Edits to a minibinder against an iron-sulfur cluster assembly accessory protein

The target is an iron-sulfur cluster assembly accessory protein from Methanosarcinaceae.

Target sequence: MVEITDNAAVELKALLEEQGKEGLALRVFVAGMSCCGVQYGMSLEDDISEEHDLVVEDKGLKIVMNKDDADGLSEAKIDYVDGPSGKGFIIDNQNGGGCNTSSCGGGCC

Starting binder: SDIEEVTFTVEVELDDGTIKEITVTITYRKGKPSIHIYVFIIPDDNGDNDWVVNVIFVIDGDEITPTTTYFKR

The two are predicted to dock like this:
């Protein structure tokens, strides 16, 4: 199951308030693939398909993902960090893999 | 019909002077508000810490406002 931290939920809700777009759902998706792992994205939108999407509610957010992607996203974690070098969102997925020879054919990144 | 696709290229300069180029393609429904957040992981040479890049697109009507931030985790 996709997990979202309190920090990330607070920041996403703040972003929605700042933009005047309250009520949007949070879609999580695969943005691409690299030799160093899967690249992820999320979007705040109201475009939900009952036929193709899975919806989970957590921390006051409606979290949406395509049913075909749900297994790959089941271990995804959405976090927001505020460190000395900067702050921003992290989408981490232990199922997404990283650089390894089996996935990339031996030498890429 | 109403789906638009836009491709952006951003450059991120790491603390060792290396420049990484990131290409992002967004799709959105014209006329609908949305906010897109792309998260990229760039490993540093030592593997101790990764650079995390956020590319955020705020879409309001026909206006797209991109913002790029990055930090080391």
């Amino acid at each position: 199951m996709v997990e979202i931290t309190d920090n990330a939920a607070v920041e996403l809700k703040a972003l929605l308030e700042e933009q005047g777009k309250e009520g949007l759902a949070l879609r999580v998706f695969v943005a691409g693939m690299s030799c160093c792992g899967v690249q992820y994205g999320m979007s705040l939108e109201d475009d939900i398909s009952e036929e193709h999407d899975l919806v989970v509610e957590d921390k006051g957010l409606k979290i949406v993902m395509n049913k075909d992607d749900a297994d790959g996203l089941s271990e995804a974690k959405i976090d927001y960090v505020d460190g000395p070098s900067g702050k921003g969102f992290i989408i981490d997925n232990q199922n997404g893999g990283g650089c390894n020879t089996s996935s990339c054919g031996g030498g890429c990144c | 019909s109403d789906i638009e696709e836009v491709t952006f290229t951003v450059e991120v300069e790491l603390d060792d002077g290396t420049i990484k180029e990131i290409t992002v393609t967004i799709t959105y429904r014209k006329g609908k508000p949305s906010i897109h957040i792309y998260v990229f992981i760039i490993p540093d040479d030592n593997g101790d810490n990764d650079w995390v890049v956020n590319v955020i697109f705020v879409i309001d009507g026909d206006e797209i406002t991109p913002t790029t931030t990055y930090f080391k985790r």

All structures and outcomes here come from a predictive model rather than from measurement, and real binding may differ.

The first design, Asp60Thr, is predicted to bind about as well as the starting binder. Asp60, on the binder's fourth strand, forms a salt bridge with target Lys21, whereas the neutral threonine finds no lasting partner. That charge pair seems dispensable, and the starting binder remains the current lead.

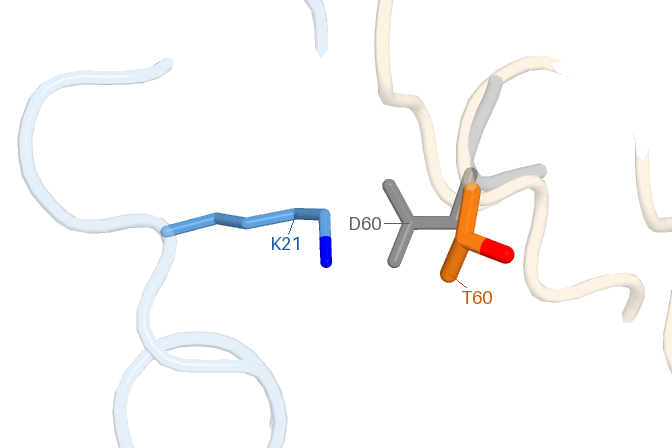
Asp60Thr beside target Lys21, with the old side chain gray, the new one orange and target residues blue. The close-ups each come from a single predicted structure, whose polar contacts are dashed; the text goes by what most predictions agree on, which may be fewer bonds.

Phe40Leu + Arg73Met also leaves predicted binding about the same. On the third strand, leucine rests against target Gln39 as phenylalanine did. At the binder's C-terminus, methionine only grazes target Ile90, which arginine lay against, while binder Pro43 picks up target Cys99.

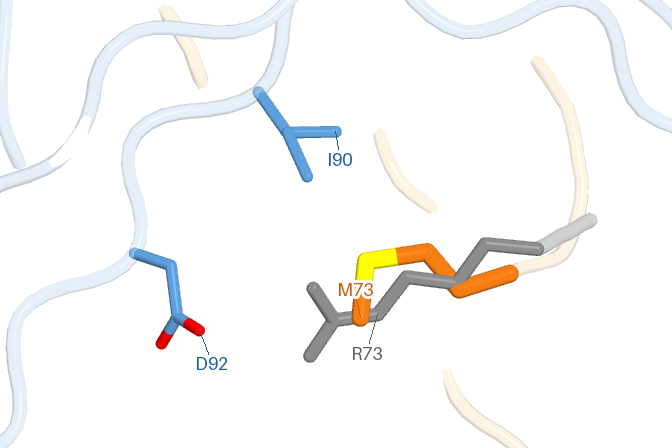
Arg73Met with target Ile90 and Asp92.

With Arg73Trp, predicted binding is essentially unchanged. The broad indole keeps the contact with target Ile90 and extends to Asp92, but covering more surface here brings no evident benefit.

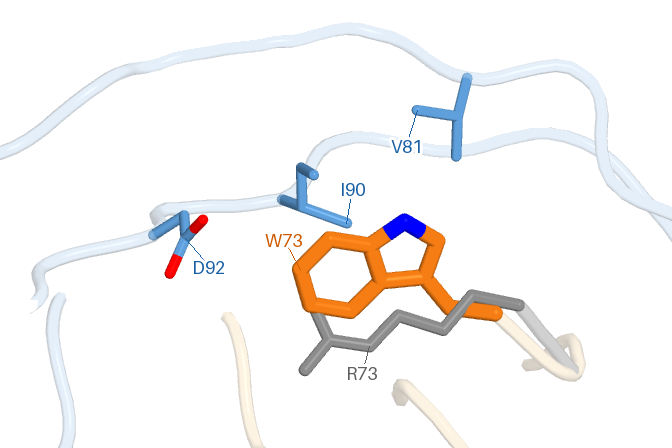
Arg73Trp with target Val81, Ile90 and Asp92.

His36Gln + Asn49Gly is predicted to improve binding and becomes the current lead. Neither site explains why: glutamine on the third strand meets target Ser43 as histidine did, and loop position 49 has no stable target contact before or after. Elsewhere, binder Thr69 and Tyr70 gain hydrogen bonds to the backbone of target Lys87, while binder Val39 loses target Phe89 and Ile90 and the Asp60 salt bridge lapses. Better pairing of the fifth strand may account for the gain, but neither edit can be credited alone.

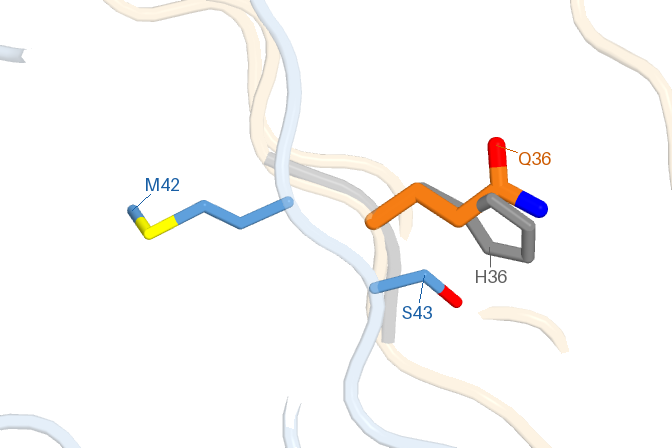
His36Gln with target Met42 and Ser43.

Thr69Glu makes no appreciable difference to predicted binding. Glutamate gives up threonine's hydrogen bond to the backbone of target Lys87 and leans against that residue instead, so this particular bond appears replaceable.

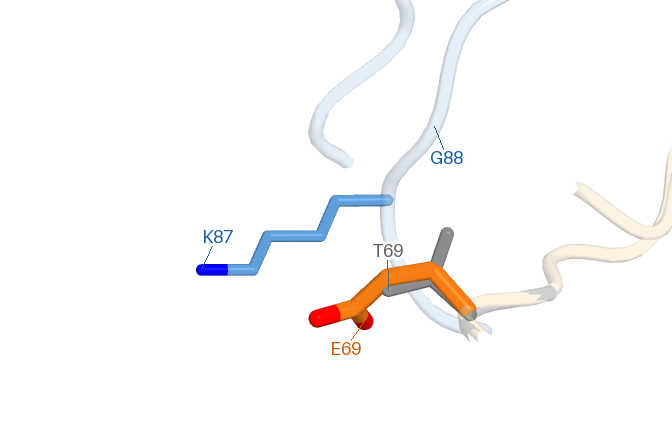
Thr69Glu with target Lys87 and Gly88.

Ile37Met + Tyr70Phe is predicted to bind worse than the current lead. On the third strand, methionine retains isoleucine's backbone bond to target Met42 and its contacts with Met42 and Phe89, and also reaches Leu12 and Leu44. However, Phe70 only brushes target Ser85, both binder positions 69 and 70 lose their bonds to target Lys87, and binder Val58 leaves target Gln19. A loosened fifth strand could be the cost, though either edit might cause it.

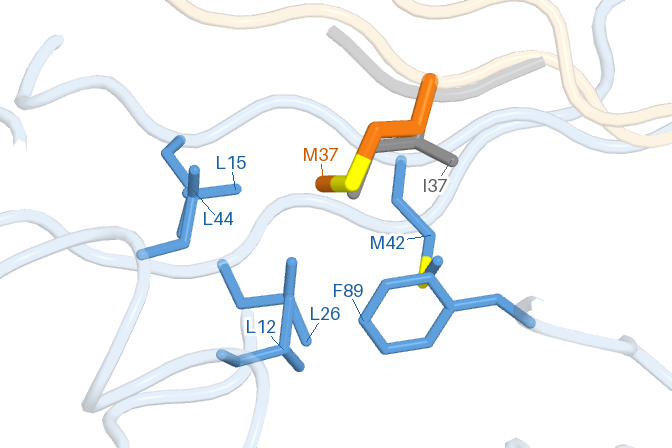
Ile37Met with target Leu12, Leu15, Leu26, Met42, Leu44 and Phe89.

For Tyr70Lys, the model predicts binding on a par with the current lead. Lysine preserves the backbone bond to target Lys87, and binder Trp51 gains contact with target Ser85. Position 70 apparently works through its main chain and needs neither tyrosine's ring nor its hydroxyl.

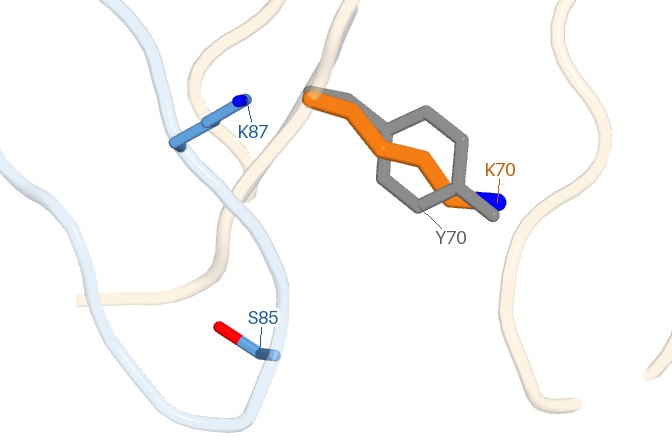
Tyr70Lys with target Ser85 and Lys87.

Phe40Tyr is predicted to bind much as the current lead does. Phe40 now only skims target Gln39, and tyrosine sits more fully against it, yet the closer contact seems to count for little.

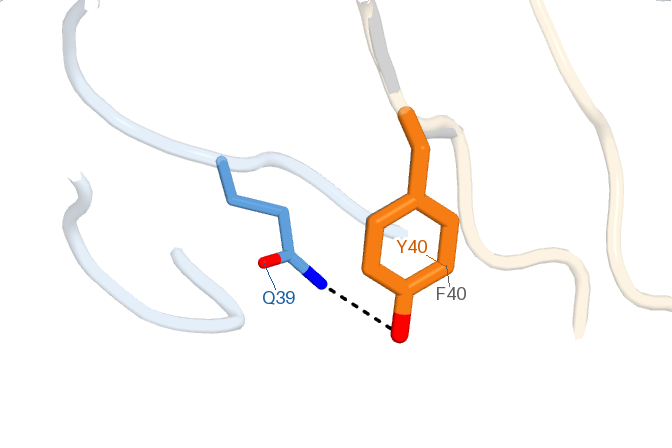
Phe40Tyr with target Gln39.

Ile37Phe + Phe71Ile has little net effect on predicted binding. Phe37 keeps isoleucine's contacts and adds target Leu12, Leu15 and Leu44. On the fifth strand, Ile71 still covers target Val81, Lys87, Gly88 and Ile90, trading Gly86 for Ser85, to which binder Lys72 now bonds backbone to backbone. Meanwhile, binder Gln36, Val52 and Val58 lose their contacts. Both sites seem to accept another hydrophobic residue, although gains and losses may be cancelling.

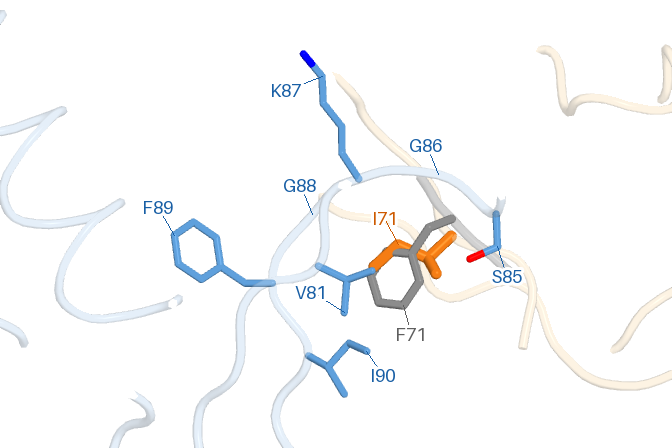
Phe71Ile with target Val81, Ser85, Gly86, Lys87, Gly88, Phe89 and Ile90.

Asn54Tyr + Lys72Ser is predicted to impair binding severely. Asn54, on the fourth strand, fits against target Gly88 and Phe89 and hydrogen-bonds to the Phe89 backbone, whereas tyrosine keeps only the Gly88 contact. Binder Thr69 and Tyr70 also lose their bonds to target Lys87. Ser72 preserves lysine's backbone bond to target Ser85, so the likelier cause is a bulky ring replacing a small amide, though the edits are not tested apart.

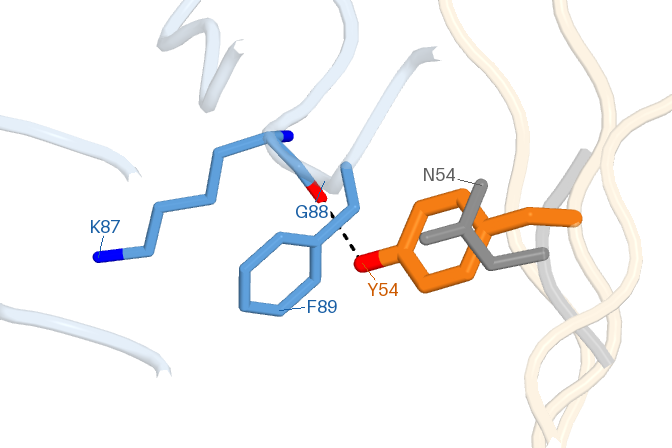
Asn54Tyr with target Lys87, Gly88 and Phe89.

Arg73Asn neither improves nor impairs predicted binding. In the current lead, arginine lies on target Ile90 and forms a salt bridge with Asp92; the shorter asparagine loses the bridge and hardly reaches Ile90. Together with the methionine and tryptophan designs, this suggests a permissive terminal position.

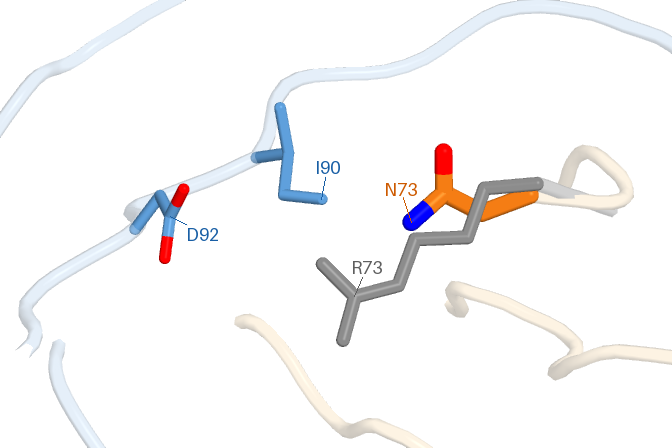
Arg73Asn with target Ile90 and Asp92.

Val39Ile is predicted to bind better and takes over as the current lead. Both residues pair their backbone with target Tyr40 and touch Ile91, but isoleucine's extra carbon recovers the contacts with Phe89 and Ile90. It probably fills this hydrophobic patch more completely while keeping the branched shape that suits a strand. Binder Phe40 also settles on target Gln39, and the Asp60 salt bridge returns.

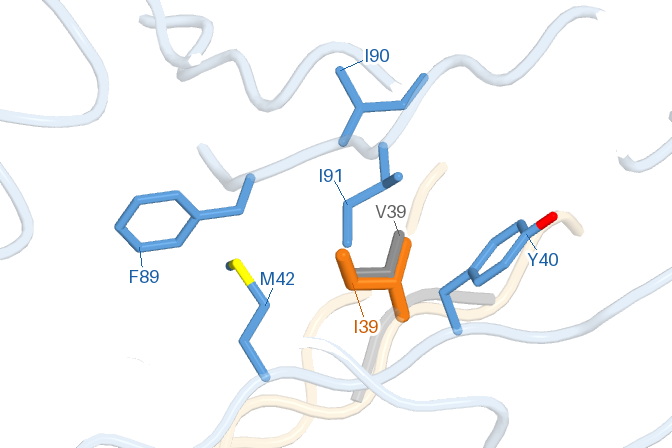
Val39Ile with target Tyr40, Met42, Phe89, Ile90 and Ile91.

With Ile41Thr, the binder is predicted to bind worse. Ile41, further along the third strand, lightly touches target Ile90 and Cys99, and the smaller, polar threonine holds no consistent contact. Binder Pro33 gains target Lys21 as Asp60 loses it. Such modest changes do not fully explain the result, but hydrophobic bulk at position 41 may matter.

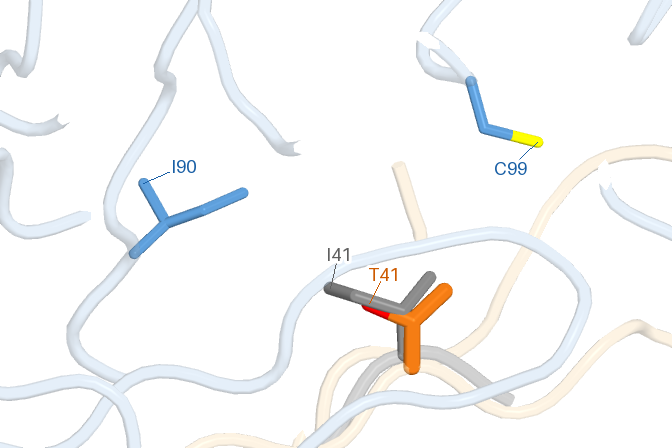
Ile41Thr with target Ile90 and Cys99.

Asp48Asn + Thr69Glu leaves predicted binding where it was. Loop position 48 makes no sustained target contact with or without its charge. Glu69 again exchanges the hydrogen bond for packing, this time against target Lys87 and Gly88.

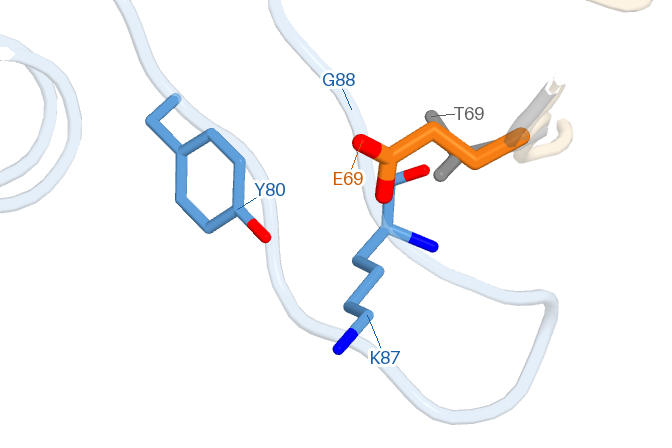
Thr69Glu with target Tyr80, Lys87 and Gly88.

Pro33Glu is likewise predicted to bind about as well as the current lead. The loop proline sits just within reach of target Lys21, Leu44 and Glu45. Glutamate lies against Lys21 and forms a salt bridge with it, but binder Asp60 loses its own, so the lysine seems merely to change partners.

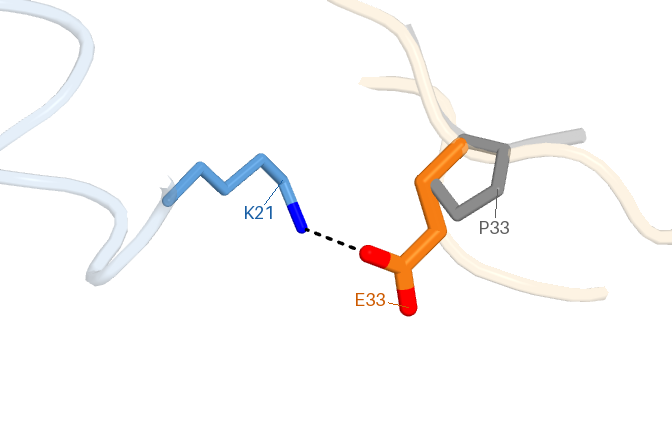
Pro33Glu with target Lys21.

Ile37Glu is predicted to bind far worse. Glutamate keeps the backbone bond to target Met42 and still touches Met42 and Phe89, so the partners are the same but the chemistry is not. Placing a carboxylate among these nonpolar side chains probably strips it of water without compensation. Binder Val58 and Asp60 also lose their contacts, while Ile41 gains target Ile90.

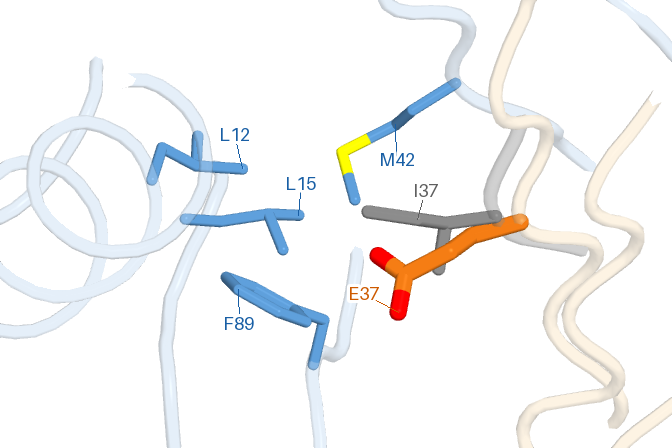
Ile37Glu with target Leu12, Leu15, Met42 and Phe89.

Asp50Leu is predicted to improve binding and becomes the current lead. Aspartate, on the fourth strand, scarcely meets target Cys99, whereas leucine packs against it, and binder Ile41 gains target Cys36. A nonpolar side chain plausibly suits these cysteine-bearing loops better than a charged one.

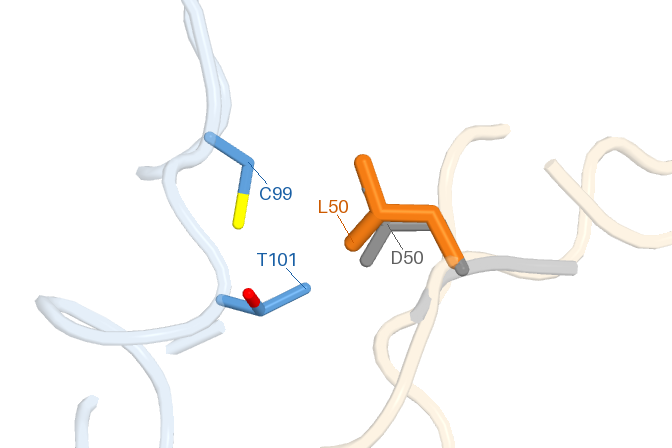
Asp50Leu with target Cys99 and Thr101.

The best design overall therefore carries His36Gln + Val39Ile + Asn49Gly + Asp50Leu. It is predicted to bind far better than the starting binder, and its interface is modelled with confidence.

Final binder: SDIEEVTFTVEVELDDGTIKEITVTITYRKGKPSIQIYIFIIPDDNGDGLWVVNVIFVIDGDEITPTTTYFKR

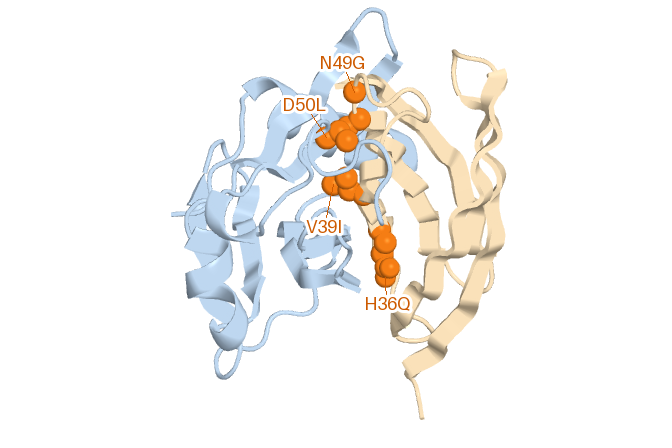
The final complex, with the target pale blue, the binder pale orange and side chains that differ from the start as orange spheres.

Against this target, the predictions favor strand pairing backed by hydrophobic packing. Binder Ile35, Ile37 and Ile39 bond to the backbones of target Leu44, Met42 and Tyr40. Position 37 calls for a nonpolar side chain against Met42 and Phe89, and position 39 does better with isoleucine than valine against Phe89, Ile90 and Ile91. Binder Ile35 and Tyr38 add packing, though neither is varied. Toward the target's cysteines, isoleucine at 41 and leucine at 50 are preferred to the polar alternatives tried.

Along target residues 85 to 90, the predictions favor keeping the small amide of binder Asn54, the backbone bonds from positions 70 and 72, and a hydrophobic side chain at 71. Gln36 and Gly49 are supported only as a pair. Binder positions 33, 40, 60, 69 and 73 tolerate the substitutions tried, and the salt bridges altered there matter little. The things to avoid are a negative charge at 37, a small polar residue at 41 and, probably, a bulky ring at 54 or any change that unpairs the fifth strand from target Lys87.